The site studied here, on a Porphyromonas lipid A biosynthesis acyltransferase, poses a problem of mixed chemistry. Its helices present a nonpolar stretch, including Tyr25, Phe28, Ile32 and Leu33, bordered by charged side chains such as Lys14 and Arg18. A binder has to cover the first without leaving the second short of polar partners. All structures and binding outcomes described here are computed rather than measured.

Target sequence: MDHNLQIAFPELTKEERRKIAKDFYSYFCDLILEAPRMMTWSEEEMKEHITFEGIEQILEDAAGGRNFTLYIGHYGQWEWIPSIALWLPGVTCAQIYSQLHDPVSDKVILANRQAHGSKSVEMRDTLRYVLSARQSGKPFGVGYVADQSPSSDKLHHYIDFFGRQVPTHVGAEKITRRLGLSAYFLDMHRERRGYWRVRVVEMPYDMEDDQGDFSLTQQFYVLLEEMIRREPAYYLWSHKRFKYEKR

Starting design, a 69-residue minibinder: SPRERAKREIRELIRKARESGGRRRLFREYAARALAIVKDHFDELDDDDLDEILEWFEDLRDHFYDFLR

Here is the predicted structure of the unmutated complex.
Amino acid sequence: MDHNLQIAFPELTKEERRKIAKDFYSYFCDLILEAPRMMTWSEEEMKEHITFEGIEQILEDAAGGRNFTLYIGHYGQWEWIPSIALWLPGVTCAQIYSQLHDPVSDKVILANRQAHGSKSVEMRDTLRYVLSARQSGKPFGVGYVADQSPSSDKLHHYIDFFGRQVPTHVGAEKITRRLGLSAYFLDMHRERRGYWRVRVVEMPYDMEDDQGDFSLTQQFYVLLEEMIRREPAYYLWSHKRFKYEKR
Amino acid sequence: SPRERAKREIRELIRKARESGGRRRLFREYAARALAIVKDHFDELDDDDLDEILEWFEDLRDHFYDFLR
Repeated sequence: MDHNLQIAFPELTKEERRKIAKDFYSYFCDLILEAPRMMTWSEEEMKEHITFEGIEQILEDAAGGRNFTLYIGHYGQWEWIPSIALWLPGVTCAQIYSQLHDPVSDKVILANRQAHGSKSVEMRDTLRYVLSARQSGKPFGVGYVADQSPSSDKLHHYIDFFGRQVPTHVGAEKITRRLGLSAYFLDMHRERRGYWRVRVVEMPYDMEDDQGDFSLTQQFYVLLEEMIRREPAYYLWSHKRFKYEKR
Repeated sequence: SPRERAKREIRELIRKARESGGRRRLFREYAARALAIVKDHFDELDDDDLDEILEWFEDLRDHFYDFLR
């Protein structure tokens, strides 16, 4: 953890970084206990614990026949973001996941994420799912928790994050541009313990001018960095994000 | 040493939380007590101690999902 904090905040003292770490431990304990609560909540209860500001941007796009991508970081209570489906009536919502655990643990996690109307789609099936969803003619959106490092054998693309060149996945951008989807960043704020507010932030791009430089992915990391700098304690610092950085 | 005693207490409370089974109230109590010791002894724990304790909490999270099945 401190290694990540030294890289991200070279201007901070050891004491200041330790304060962030202390607040992170408090947050992480809450995160463990909060995440599965949504499985037992009614729709009304879920809407009390997480709200989505600026959702009308997405609804206007959907009404105009434009589908969308949601960019999400491992920040705050990201496990509750699939509940966005409750604010998007008539829209098919999917959240992309990677199978990382044994089948029993994955089943419980997926049940939690699907409790309020979002479908979980395994990463390898993303393109097939999105093409099928487009064929249905119904409005749809696809969410990606897109901030973790690729495996060591897939270090093909690099972006700027906290002044470092780090490898990244770009699959969300490839699909977004291929299908002409709108892109949104989900900017998460903690109101108080157990209560989160998400601001829907537009990620503009030129659909007719793809320079192959992955500018949407870079825009995501700029927004993610800004969110982290606002409250660093709510980012998942246990992930070794800088391990494969380019020097 | 205060450092070693704090680490032993944290590890024991994490173990008790893991072993609480489906008793969510006991799980929360033990996890919260472990966190309180981390906070109270934070200045005595070095960065390696904190990384080790973080791994214990991450493992506890994974076992907590097993209790929900």

The binder meets the target mainly through its second and third helices. Each variant is built on the best design so far and compared with it, and every mutated residue is the binder's.

The first variant is Phe42Leu + Tyr65Arg. Phe42, in helix 2, rests against target Arg18, Ala21 and Lys22, while Tyr65, in helix 3, covers target Pro36, Val108 and Ile109. The modelled interface deteriorates sharply, and no reliable placement of the binder emerges. Removing two well-separated aromatic rings may cost too much packing, though their shares are unknown.

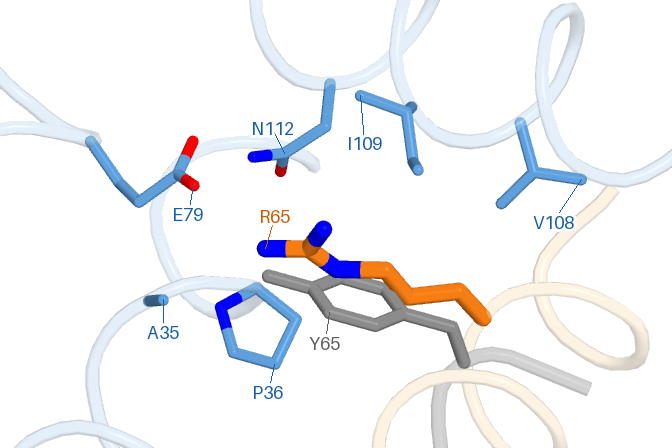
Tyr65Arg near target Pro36, Val108 and Ile109, with the old side chain gray, the new one orange and target residues blue. Here and below, any dashes link polar atoms that lie close in one sampled model; the description keeps to bonds found in a majority of the models.

Phe27Met + Leu50Phe changes a helix 2 ring lying on target Ile32 and Leu33, and a helix 3 leucine touching target Tyr25. The pair is predicted to be damaging. The binder's position becomes uncertain, so contacts offer no explanation.

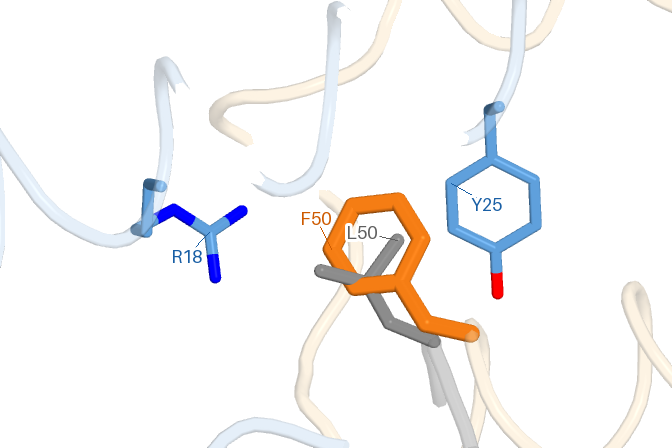
Leu50Phe with target Arg18 and Tyr25.

Tyr65Leu alone replaces the ring on target Pro36, Val108 and Ile109. The modelled interface deteriorates. Leucine keeps the valine and isoleucine contacts but loses the proline, suggesting that a nonpolar side chain also needs enough reach to span this patch.

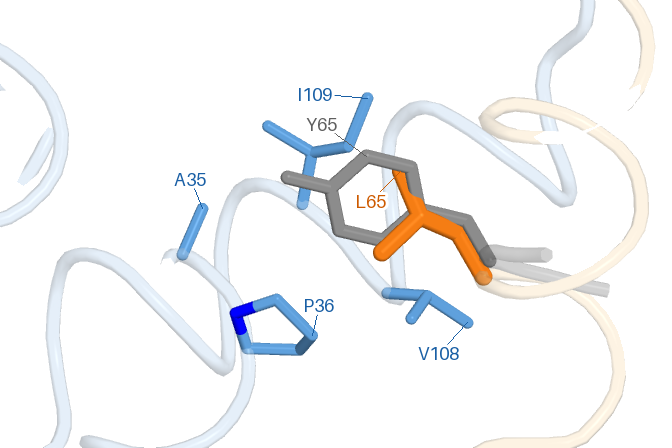
Tyr65Leu with target Ala35, Pro36, Val108 and Ile109.

Val38Leu + Phe42Trp enlarges two helix 2 residues, the valine touching target Tyr25 and the phenylalanine on target Arg18, Ala21 and Lys22. This is predicted to be advantageous, and both mutations are carried forward. Leu38 stays on Tyr25, and Trp42 reaches that tyrosine while retaining the old contacts. Fuller burial of Tyr25 is a plausible reason, although neither mutation is tested separately.

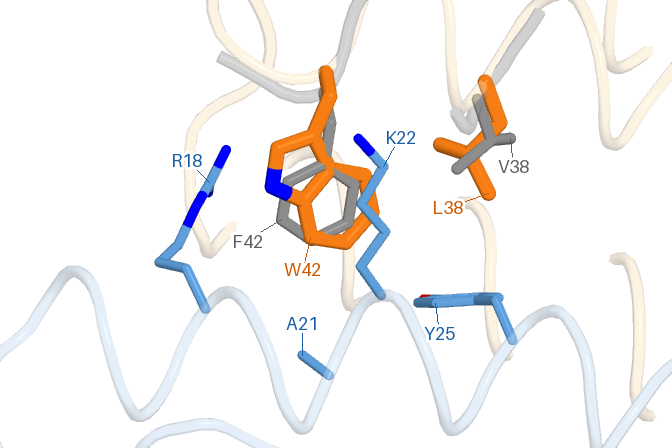
Val38Leu + Phe42Trp with target Arg18, Ala21, Lys22 and Tyr25.

Ala31Val alters a helix 2 position with no consistent target contact. The modelled interface improves greatly, and the valine is kept. It packs against target Cys29 and Leu33, so its two extra methyl groups probably fill a nonpolar gap that alanine leaves open. Elsewhere, binder Tyr65 gains contact with target Asn112.

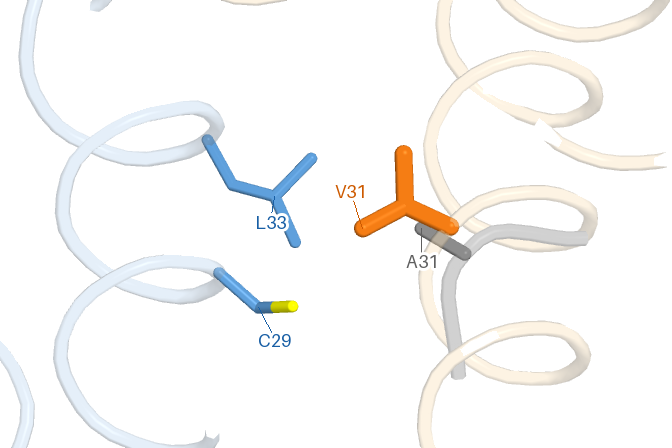
Ala31Val with target Cys29 and Leu33.

Next comes Lys39Asp + Tyr65Lys. Lys39, in helix 2, leans on target Lys22 and hydrogen-bonds to target Ser26, and Tyr65 now hydrogen-bonds to target Asn112. Together the mutations are predicted to be damaging. Asp39 only grazes Lys22, and Lys65 lies on target Val104 and Val108, giving up Pro36, Ile109 and Asn112. The loss of either hydrogen bond, or of the ring's packing, could be responsible.

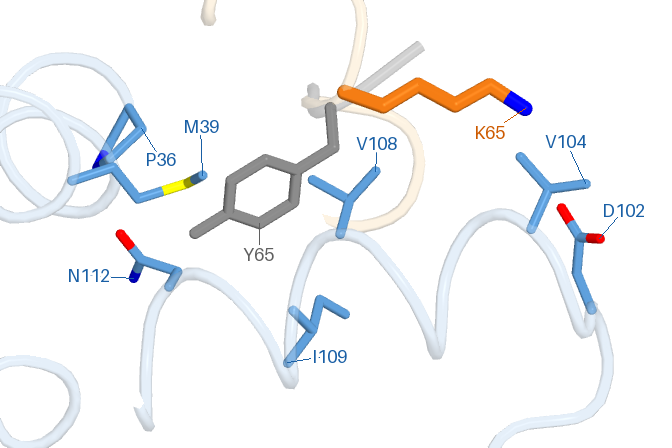
Tyr65Lys with target Pro36, Val104, Val108, Ile109 and Asn112.

In Arg28Lys + Asp51Tyr, the helix 2 arginine starts against target Leu33, and the helix 3 aspartate hydrogen-bonds to the backbone of target Met1. The modelled interface deteriorates severely, leaving no dependable pose. A bulky ring may be a poor substitute for a compact hydrogen-bond acceptor, but the lysine could also contribute.

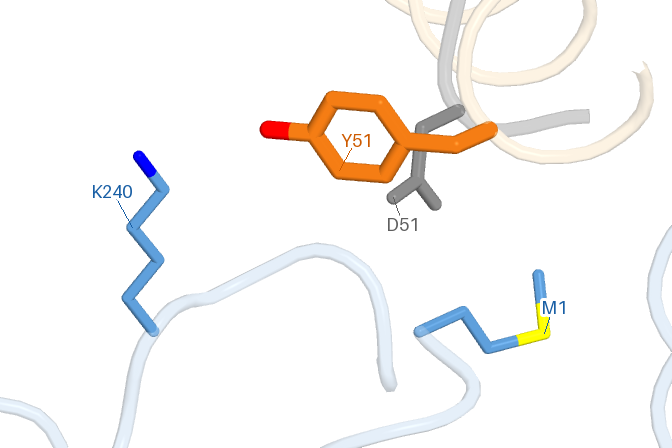
Asp51Tyr with target Met1 and Lys240.

Ile53Val + Tyr65Arg shortens a helix 3 residue that just brushes target Tyr25 and replaces the tyrosine between target Pro36 and Asn112. The prediction is that this is damaging. Val53 remains marginal, whereas Arg65 makes only glancing contacts with target Asp102, Val104, Ser105 and Val108. Lost tyrosine packing is the likelier cause.

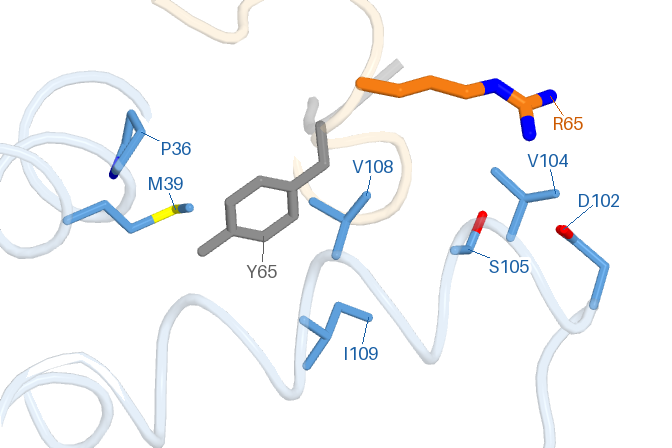
Tyr65Arg with target Pro36, Asp102, Val104, Ser105 and Val108.

Leu50Gln + Tyr65Trp changes that same tyrosine along with the leucine whose backbone hydrogen-bonds to target Tyr25. The variant is predicted to be strongly damaging, and its docking is uncertain. Tryptophan may fit the tyrosine's space poorly, or glutamine may be too polar for its surroundings.

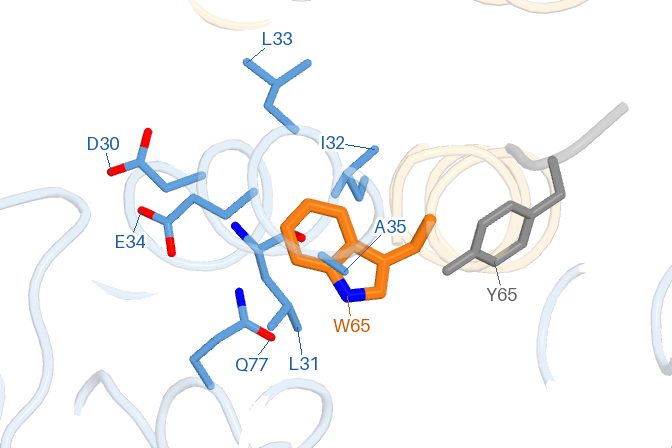
Tyr65Trp, with the variant overlaid on the earlier design's pose, near target Ile32, Leu33, Glu34 and Ala35.

Leu45Asp + Phe57Ile involves a loop residue whose backbone hydrogen-bonds to target Arg18, and a helix 3 ring contacting target Tyr25, Phe28, Cys29 and Ile32. Here the modelled interface deteriorates drastically, and the binder has no trustworthy position. Isoleucine probably cannot fill the ring's place in the nonpolar stretch, though a new charge in the loop may matter too.

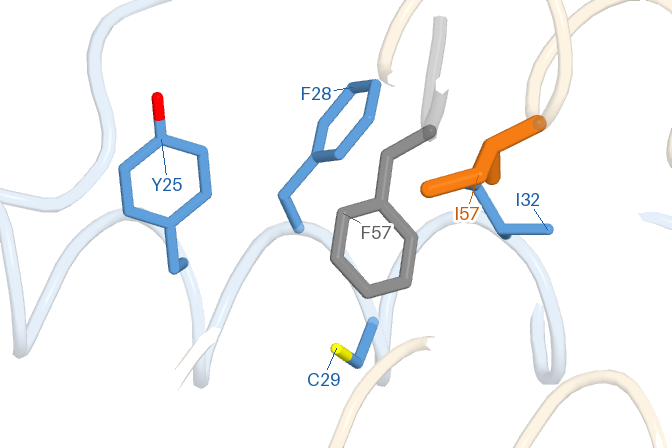
Phe57Ile with target Tyr25, Phe28, Cys29 and Ile32.

Phe27Ser + Glu58Leu removes the ring on target Ile32 and Leu33, together with a helix 3 glutamate that touches target Phe28 and hydrogen-bonds to target Ser238. This combination is predicted to be damaging. Ser27 scarcely reaches Leu33, and Leu58 preserves the packing but cannot form the hydrogen bond. Both losses are plausible causes.

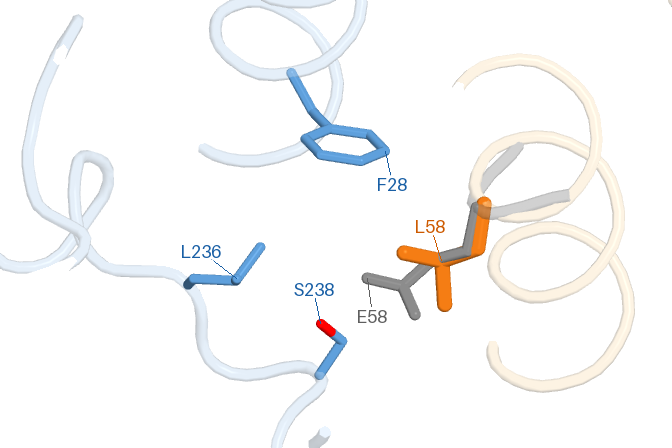
Glu58Leu with target Phe28, Leu236 and Ser238.

Leu45Phe + Phe64Val changes the loop residue bonded to target Arg18 and a helix 3 ring resting on target Pro36. The modelled interface improves, and both mutations join the best design so far. Phe45 retains the backbone bond, while Val64 only skims target Ile32 and Pro36, which hardly explains a gain. The effect may be indirect, since binder Asp66 picks up a hydrogen bond to target Ser105 and binder Leu68 settles on Pro36.

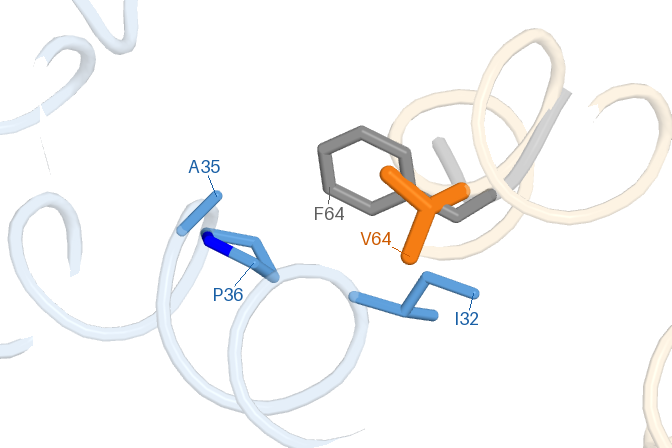
Phe64Val with target Ile32, Ala35 and Pro36.

Lys39Asp + Asp46Ser pairs the lysine bonded to target Ser26 with a loop aspartate in faint contact with target Arg18. The modelled interface deteriorates. Ser46 is similarly peripheral, and Asp39 touches target Lys22 but misses Ser26. Both variants carrying Asp39 lose this bond, hinting that lysine's reach is worth more here than a charge opposite to Lys22.

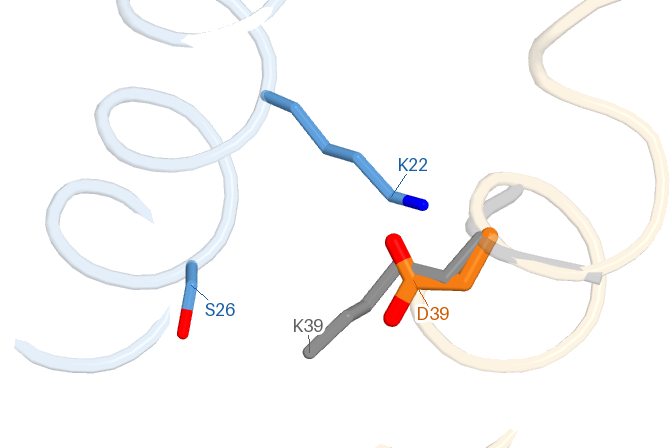
Lys39Asp with target Lys22 and Ser26.

Arg61Trp + Arg69Gln replaces a helix 3 arginine on target Phe28 and Ile32, and the terminal arginine on target Val108. The pair is predicted to be tolerated, with no clear gain, and is not retained. Gln69 stays on Val108, while Trp61 adds target Leu31, Ala35 and Glu79. The wider contact brings no evident benefit, for reasons that are unclear.

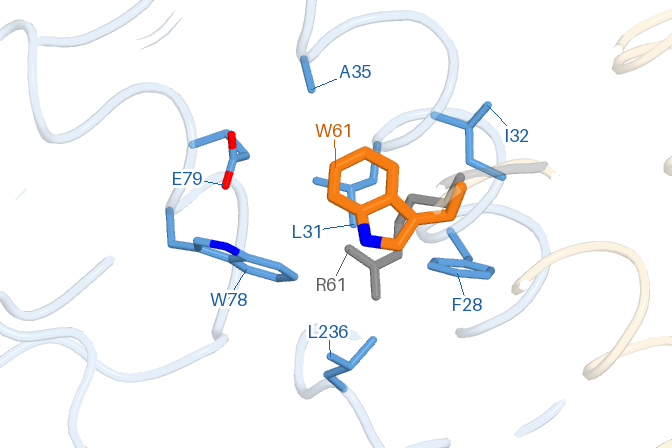
Arg61Trp with target Phe28, Leu31, Ile32, Ala35 and Glu79.

Asp62Ser + Arg69Gln combines a helix 3 residue lacking any steady target partner with the arginine on target Val108. The modelled interface is essentially unchanged, and neither mutation is kept. Ser62 still has no partner and Gln69 preserves the valine contact, so these charges appear dispensable.

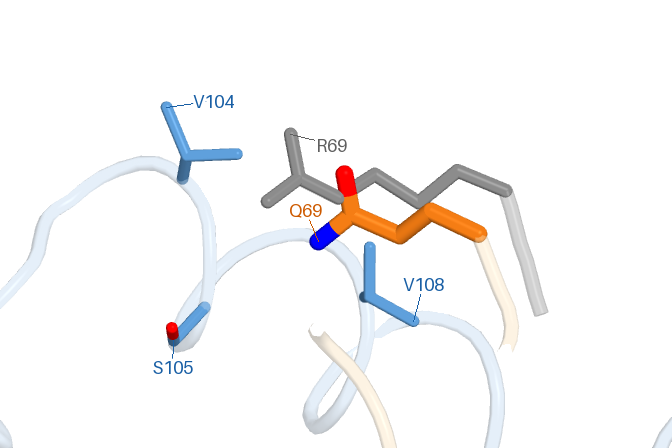
Arg69Gln with target Val104, Ser105 and Val108.

The best design overall carries Ala31Val + Val38Leu + Phe42Trp + Leu45Phe + Phe64Val. Its interface is confidently modelled and is predicted to be much better than that of the starting design.

Final sequence: SPRERAKREIRELIRKARESGGRRRLFREYVARALAILKDHWDEFDDDDLDEILEWFEDLRDHVYDFLR

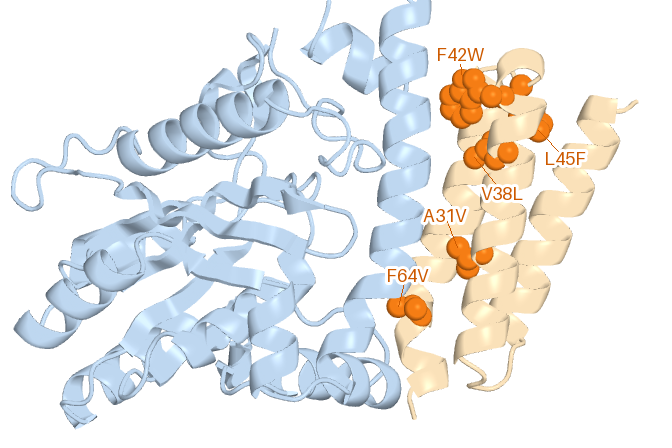
The final complex, with the target pale blue, the binder pale orange and side chains that differ from the start shown as orange spheres.

The predictions favor a binder that closely covers the target's nonpolar stretch. The clearest case is valine at binder position 31, against target Cys29 and Leu33. Around it, binder Phe27 and Phe57 supply rings, Leu35 and Leu54 add aliphatic packing, and Leu38 with Trp42 covers target Tyr25. Binder position 65 favors tyrosine, which spans target Pro36, Val108 and Ile109 and bonds to Asn112; every variant replacing it fares worse, although only leucine is tested alone. Phe45 and Val64 are favored as a pair.

At the polar border, the modelled binder keeps Lys39 bonded to target Ser26, Asp51 to the target Met1 backbone and Glu58 to target Ser238, along with untested salt bridges from Asp47 to target Lys14 and Arg18. Binder positions 61, 62 and 69 appear permissive. On evidence mostly from paired mutations, the predictions argue against giving up those hydrogen bonds, replacing Leu50, or shrinking the rings at binder positions 27, 42, 57 and 65.